# Substitutions in a minibinder against the toxin RelE

Target, the addiction module toxin RelE from the Parcubacteria group: MEIVFSNARAQKFFENIDKHIRPRVVRGLELLERYGNALGMPHSKALGGGLFELRIIGITHIRFVYAFSRNRIFILHIFHKKTVRIAQHDIAYARAQFKAWRRGIA

Starting binder, 79 residues: NFEEIYKSLGSVIKILDKAEDIASHSSLANVAKEVAKIFEKLAKLYKKIGSEEGKEKAELYEDLKDFFEDIAKDYEKAQ

Folding the sequences together gives this model.
Amino acid sequence: MEIVFSNARAQKFFENIDKHIRPRVVRGLELLERYGNALGMPHSKALGGGLFELRIIGITHIRFVYAFSRNRIFILHIFHKKTVRIAQHDIAYARAQFKAWRRGIA
Amino acid sequence: NFEEIYKSLGSVIKILDKAEDIASHSSLANVAKEVAKIFEKLAKLYKKIGSEEGKEKAELYEDLKDFFEDIAKDYEKAQ
């Protein structure tokens, strides 16, 4: 299943991920690409509304928000988890990106 | 039996998810190793089924076991 960055902001974030944590991030994406929706906890958490969060567990605190469409995986947003609580505006941003994208596909 | 294994996995995952911000790296390394052992058990159980679906799940859980073994090593290096 192919992974696609839905916007330039997400792609730029990915390109600038620190080289010391990049191997773990790349491996997490490889698992998502290979297993798709079969990838469950602890790597993937359903956020509701067709959105999922890929969690790069370990020293890194990176989260990918993604959705499935037409046998592809769309990365909608990438962010650092700064605290125990998930930043509400990051999830709201990802939901807005997904809503706009669904209207274009419907 | 599968239900018991998945329940144990959920409990350990909650520890990892919360503890990333507040626990020592050595403690997190041990939790990650425990998660890897759980995935190893799941992989072995699915191999015994021998179906096409069972083989696919066994491969998934072997890859997840390896991923958490690498996470444990990352935490050990960060000490």

The site on RelE combines a helical face (R24, R27, G28, L31, R34, Y35), two strand arginines (R55, R63) and loops that include M41 to H43, I56 to H61 and K81 to V84. It thus offers nonpolar patches among many positive charges.

In the starting binder, helix 3 lays F67, F68 and neighboring hydrophobic residues against the helical face and nearby loops, while its aspartates pair with target R24 and R34. Helix 1 supplies D17 and E20 to the strand arginines, and F39 of helix 2 meets target P42. All structures and binding effects here are computed rather than measured, and may be mistaken. Each mutant is compared with the reference, the best design up to that point.

## L60A and I71V

Together, the helix 3 substitutions L60A and I71V are predicted to weaken binding. In the reference, binder L60 rests against target Y35, and binder I71 against target I57. Both side chains shrink, which may cost nonpolar contact, but the mutant cannot be placed reliably and the two effects cannot be separated. The starting design remains the reference.

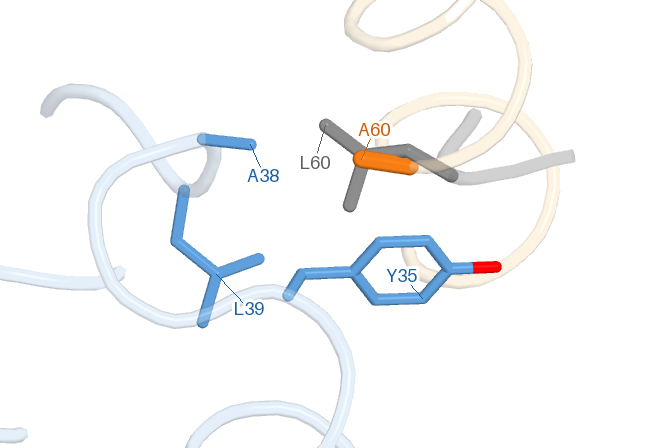
L60A beside target Y35, A38 and L39, with the old side chain gray, the new one orange and target residues blue. Each close-up shows one of several predicted models, with close polar atoms joined by dashes; the text goes by what most predictions agree on, which may be fewer bonds.

## E20G and Y75D

The mutant with E20G in helix 1 and Y75D in helix 3 is predicted to bind more weakly and is dropped. Glycine removes the carboxylate paired with target R63 and generally destabilizes helices, while aspartate replaces a ring lying against target G58. Either could matter, and no dependable model of the complex is available to distinguish them.

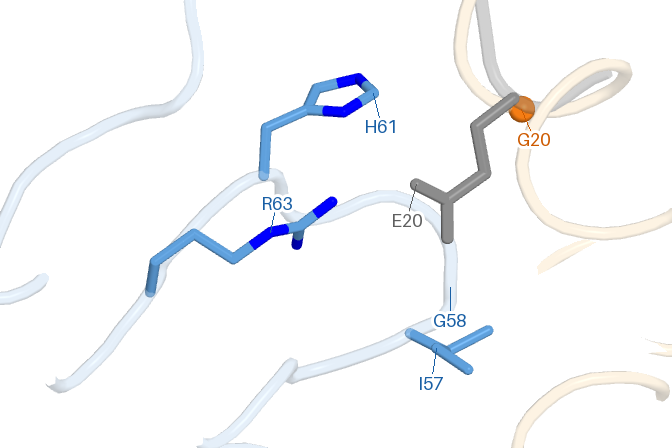
E20G, overlaid on the reference pose, near target I57, G58, H61 and R63.

## I71Y and Y75E

Combining I71Y and Y75E in helix 3 is predicted to be neutral. Binder Y71 keeps the contact with target I57, hydrogen bonds to its backbone and reaches R24. Binder E75 trades the G58 contact for a salt bridge with R24, and binder D70 gains one with R27. These gains may only offset the loss of the ring at position 75. The reference is unchanged.

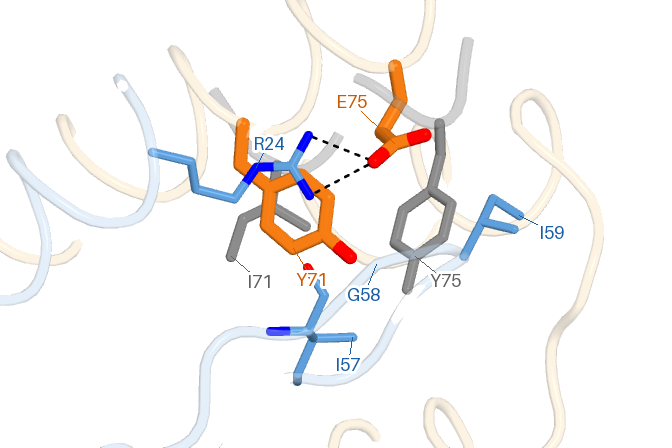
I71Y and Y75E with target R24, I57, G58 and I59.

## D21F and F39Y

D21F, in the loop after helix 1, and F39Y, in helix 2, are jointly computed to be favorable. Binder D21 only grazes target H61 and T83, whereas F21 lies against K82, T83 and V84. Binder position 39 exchanges contact with target P42 for a hydrogen bond to H43. The newly covered loop surface, the hydrogen bond or both apparently outweigh losses that include the bridge from binder E20 to target R63. This mutant becomes the reference.

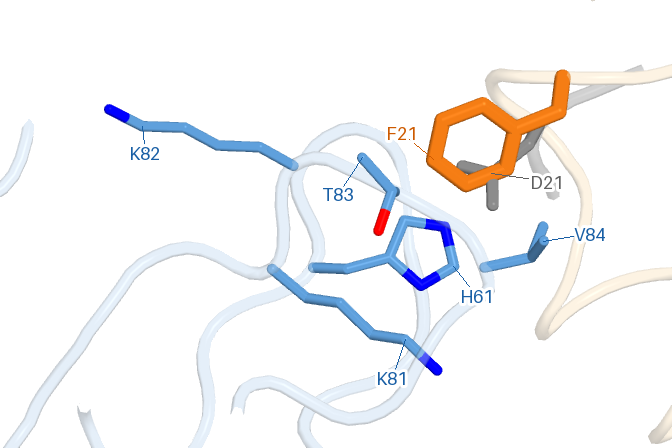
D21F with target H61 and K81 to V84.

## D63I and Y75F

D63I with Y75F, both in helix 3, is predicted to be strongly deleterious, and neither is kept. In the reference, binder D63 pairs with target R27 and R34, touches L31 and hydrogen bonds to Y35. Binder Y75 hydrogen bonds to the target backbone at G58. Neither new side chain can make these polar interactions, a plausible cause, although the mutant's bound position is too uncertain to inspect.

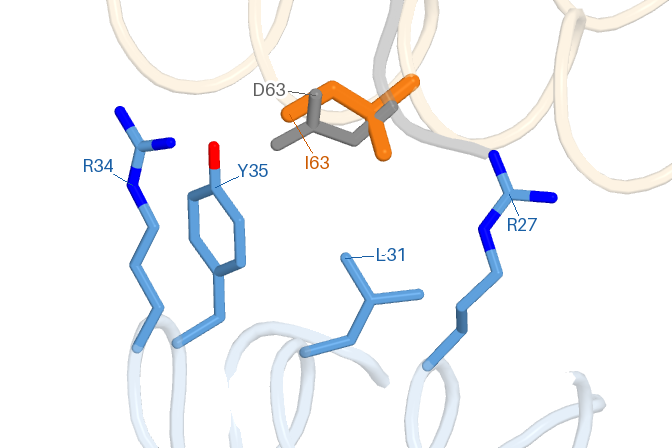
D63I among target R27, L31, R34 and Y35.

## E20L and D70W

The pairing of E20L in helix 1 and D70W in helix 3 is computed to be unfavorable. Binder position 20 moves from target H61 to I59 and T60. Binder W70 spreads over target P23, R24 and R27 but gives up the R24 salt bridge, and binder E59 loses its bridge to R34. Added nonpolar contact seems a poor exchange for acidic groups on this basic surface. The reference stands.

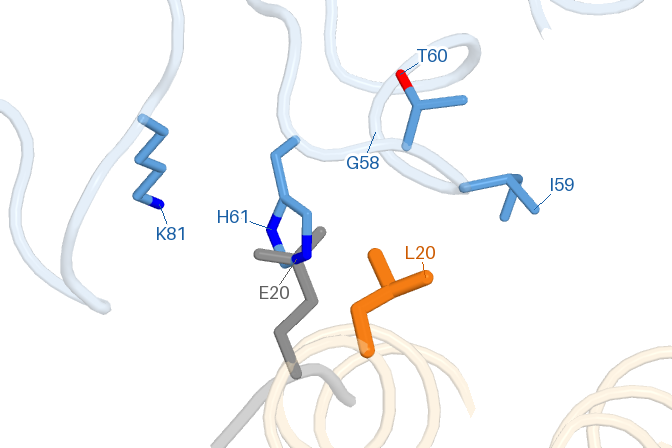
E20L near target G58 to H61 and K81.

## F67Y and I71A

F67Y and I71A in helix 3 are together predicted to strengthen binding. Binder Y67 retains contact with target R24, R27 and L31, adds H43 and I57, and hydrogen bonds to the I57 backbone. Binder position 71 shifts from R24 and G58 to I57. Alanine may leave room for the tyrosine hydroxyl, although neither substitution is tested alone. Binder E20 also gains salt bridges with target R55 and R63. Both substitutions are carried forward.

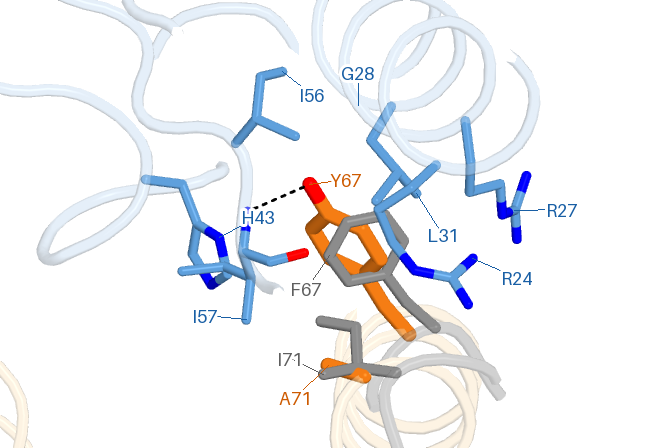
F67Y and I71A with target R24, R27, L31, H43 and I57.

## D74H

The helix 3 mutant D74H is predicted to bind more weakly and is set aside. Histidine still touches and hydrogen bonds to target R24, but the salt bridge is gone. The binder also shifts, and its F21 loses target H61 and K81. The penalty may reflect the missing charge, the displacement or both.

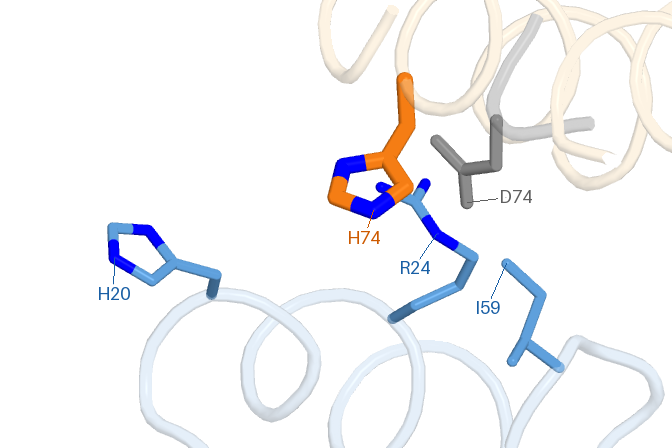
D74H beside target H20, R24 and I59.

## F68M

F68M, in helix 3, is predicted to be beneficial and enters the reference. Methionine meets the same target residues as phenylalanine, H43 and I57, so its own contacts do not explain the gain. Its flexibility may let neighbors settle: binder Y39 closes on target H43, L64 reaches target L31, and Y67 gains a backbone hydrogen bond with R24. Binder D63 meanwhile loses R27 and L31.

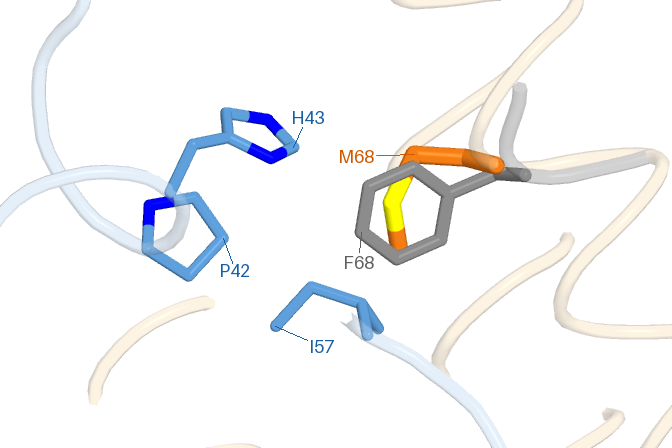
F68M with target P42, H43 and I57.

## E20F and Y39H

Introducing E20F in helix 1 and Y39H in helix 2 is predicted to weaken binding. Binder F20 lies against target T60 and H61 but cannot reproduce the glutamate's salt bridges with R55 and R63. Binder H39 keeps a hydrogen bond to target H43 without the tyrosine's packing. Lost charge pairing is a likely contributor, though position 39 may share the cost. Neither substitution is retained.

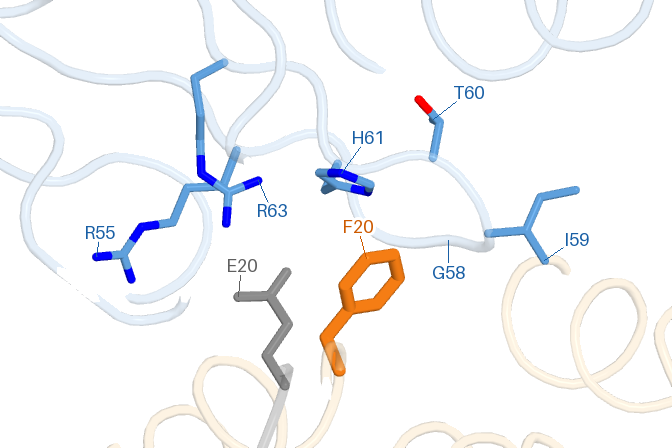
E20F near target R55, G58 to H61 and R63.

## D17N and Y75F

D17N in helix 1 with Y75F in helix 3 is predicted to leave binding about the same, so the reference holds. Binder N17 replaces the salt bridge to target R55 with a hydrogen bond. Binder F75 stays against target G58 and I59 but loses the backbone hydrogen bond. Tolerance of Y75F here suggests that D63I drove the earlier large loss, although the backgrounds differ.

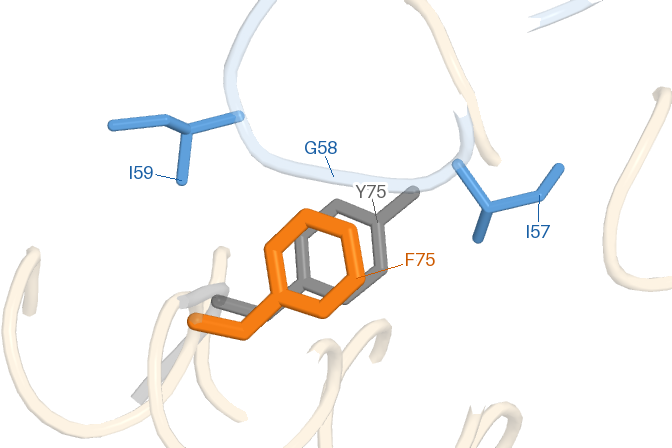
Y75F alongside target I57, G58 and I59.

## H25F and V35F

With H25F and V35F in helix 2, the binder is predicted to bind more tightly. Neither original residue touches the target consistently. Binder F25 now reaches target I59 and F35 reaches target P42, while binder E20 adds a backbone hydrogen bond with H61. The rings probably extend the interface over available nonpolar surface, though their separate shares are unknown. The mutant becomes the reference.

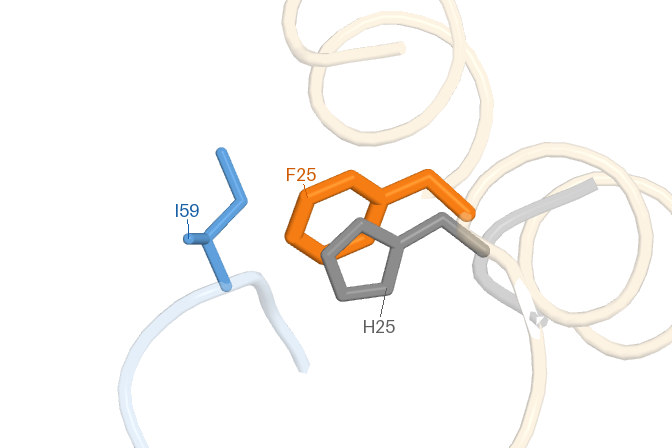
H25F next to target I59.

## Y67D

Y67D, in helix 3, is computed to be highly unfavorable and is discarded. In the reference, binder Y67 spans target R24, R27, G28, L31, H43 and I57, linking the helical face to the loops. The mutant yields no trustworthy bound arrangement. Despite the nearby arginines, aspartate is presumably too short to fill this pocket and too costly to bury.

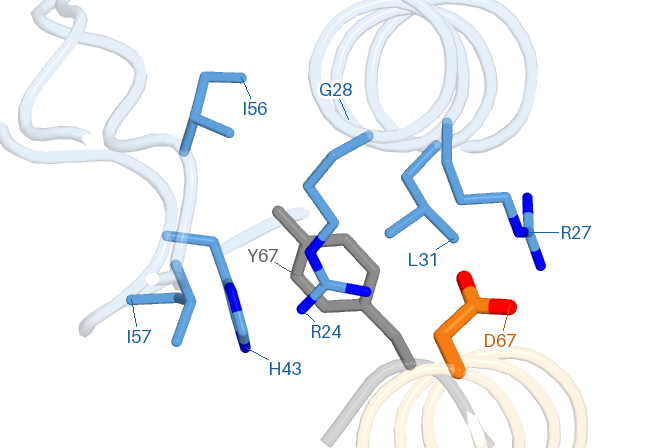
Y67D, overlaid on the reference pose, among target R24, R27, G28, L31, H43 and I57.

## L64S

L64S, also in helix 3, is predicted to weaken binding greatly. Binder L64 sits against target L31 and H43, whereas serine offers only a hydrogen bond to H43. Binder Y39 loses its own bond to H43, and Y67 loses target G28. A small polar group apparently cannot replace hydrophobic bulk here, even with new contacts elsewhere. Leucine is retained.

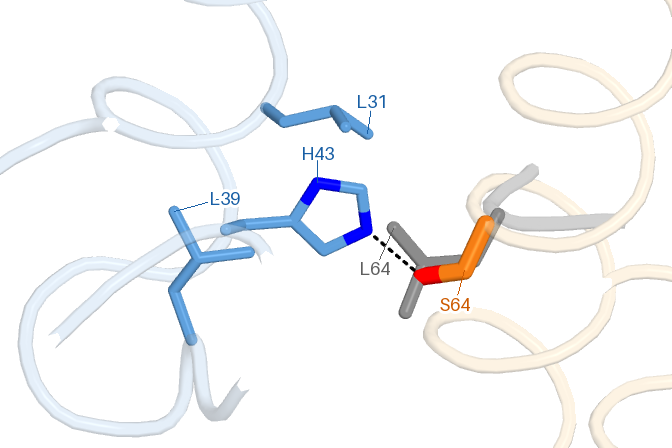
L64S with target L31, L39 and H43.

## I13L and E20Y

The helix 1 pair I13L and E20Y is predicted to be deleterious and is not adopted. Binder L13 preserves the contacts with target M41 and P42. Binder Y20 hydrogen bonds to the target backbone at I56, G58 and T60 but forfeits the R55 and R63 salt bridges, and binder F21 loses K82. The contacts point to position 20 as the likelier cause, without isolating it.

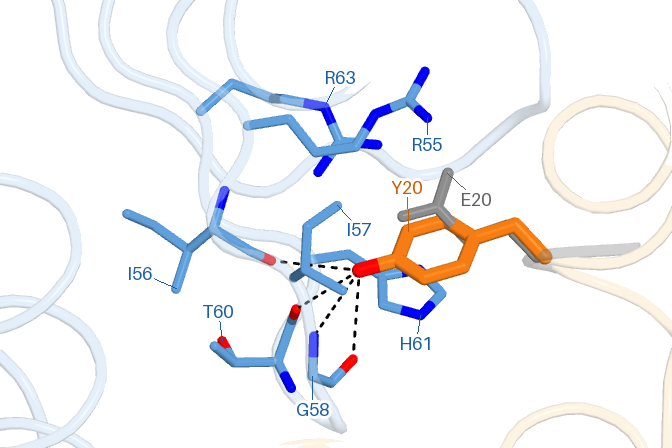
E20Y among target R55 to G58, T60, H61 and R63.

## L60M

L60M in helix 3 is predicted to be neutral. Methionine maintains the contact with target Y35 and adds A38, while binder E59 loses a backbone hydrogen bond with Y35. A nonpolar side chain of similar size appears to serve equally well, and the reference keeps leucine.

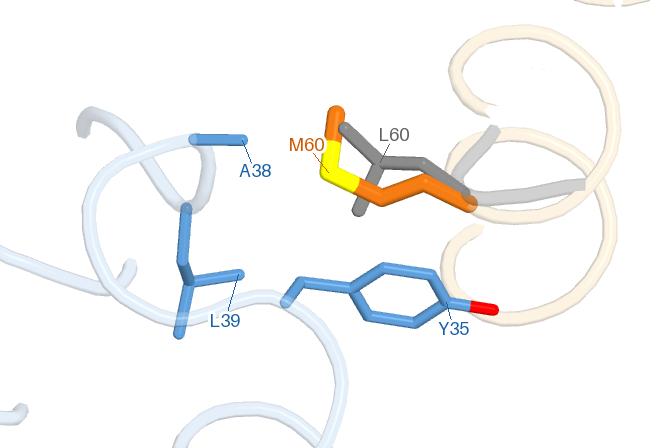
L60M beside target Y35, A38 and L39.

## The design with D21F, H25F, V35F, F39Y, F67Y, F68M and I71A

The best design is the reference established by H25F and V35F. It is predicted to bind far more tightly than the starting binder, and its interface is modelled with confidence.

Final sequence: NFEEIYKSLGSVIKILDKAEFIASFSSLANVAKEFAKIYEKLAKLYKKIGSEEGKEKAELYEDLKDYMEDAAKDYEKAQ

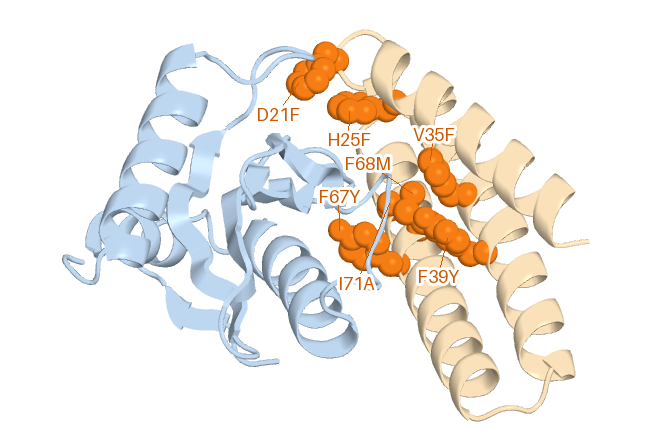
The final complex, with the target pale blue, the binder pale orange and side chains that differ from the start as orange spheres.

The predictions favor a hydrophobic center on binder helix 3. Tyrosine at 67 fills the pocket between the target's helical face and I57, supported by leucine at 64, methionine at 68 and leucine or methionine at 60. Alanine suffices at 71 alongside Y67. Around this center, the favored designs place phenylalanines at 21, 25 and 35 against target K81 to V84, I59 and P42, respectively, and a tyrosine at 39 that hydrogen bonds to H43. These four were introduced in pairs, so their individual value is uncertain.

The predictions also favor acidic binder residues facing target arginines, notably E20 opposite R55 and R63, and D63 opposite R34, though that evidence comes from double mutants. Aspartate is preferred to histidine at 74, even though its salt bridge is absent from the final model. The charge at 17 and the hydroxyl at 75 appear dispensable. The changes to avoid are small polar or charged side chains at 64 and 67 and, probably, exchanging the acids at 20 and 63 for nonpolar or aromatic groups.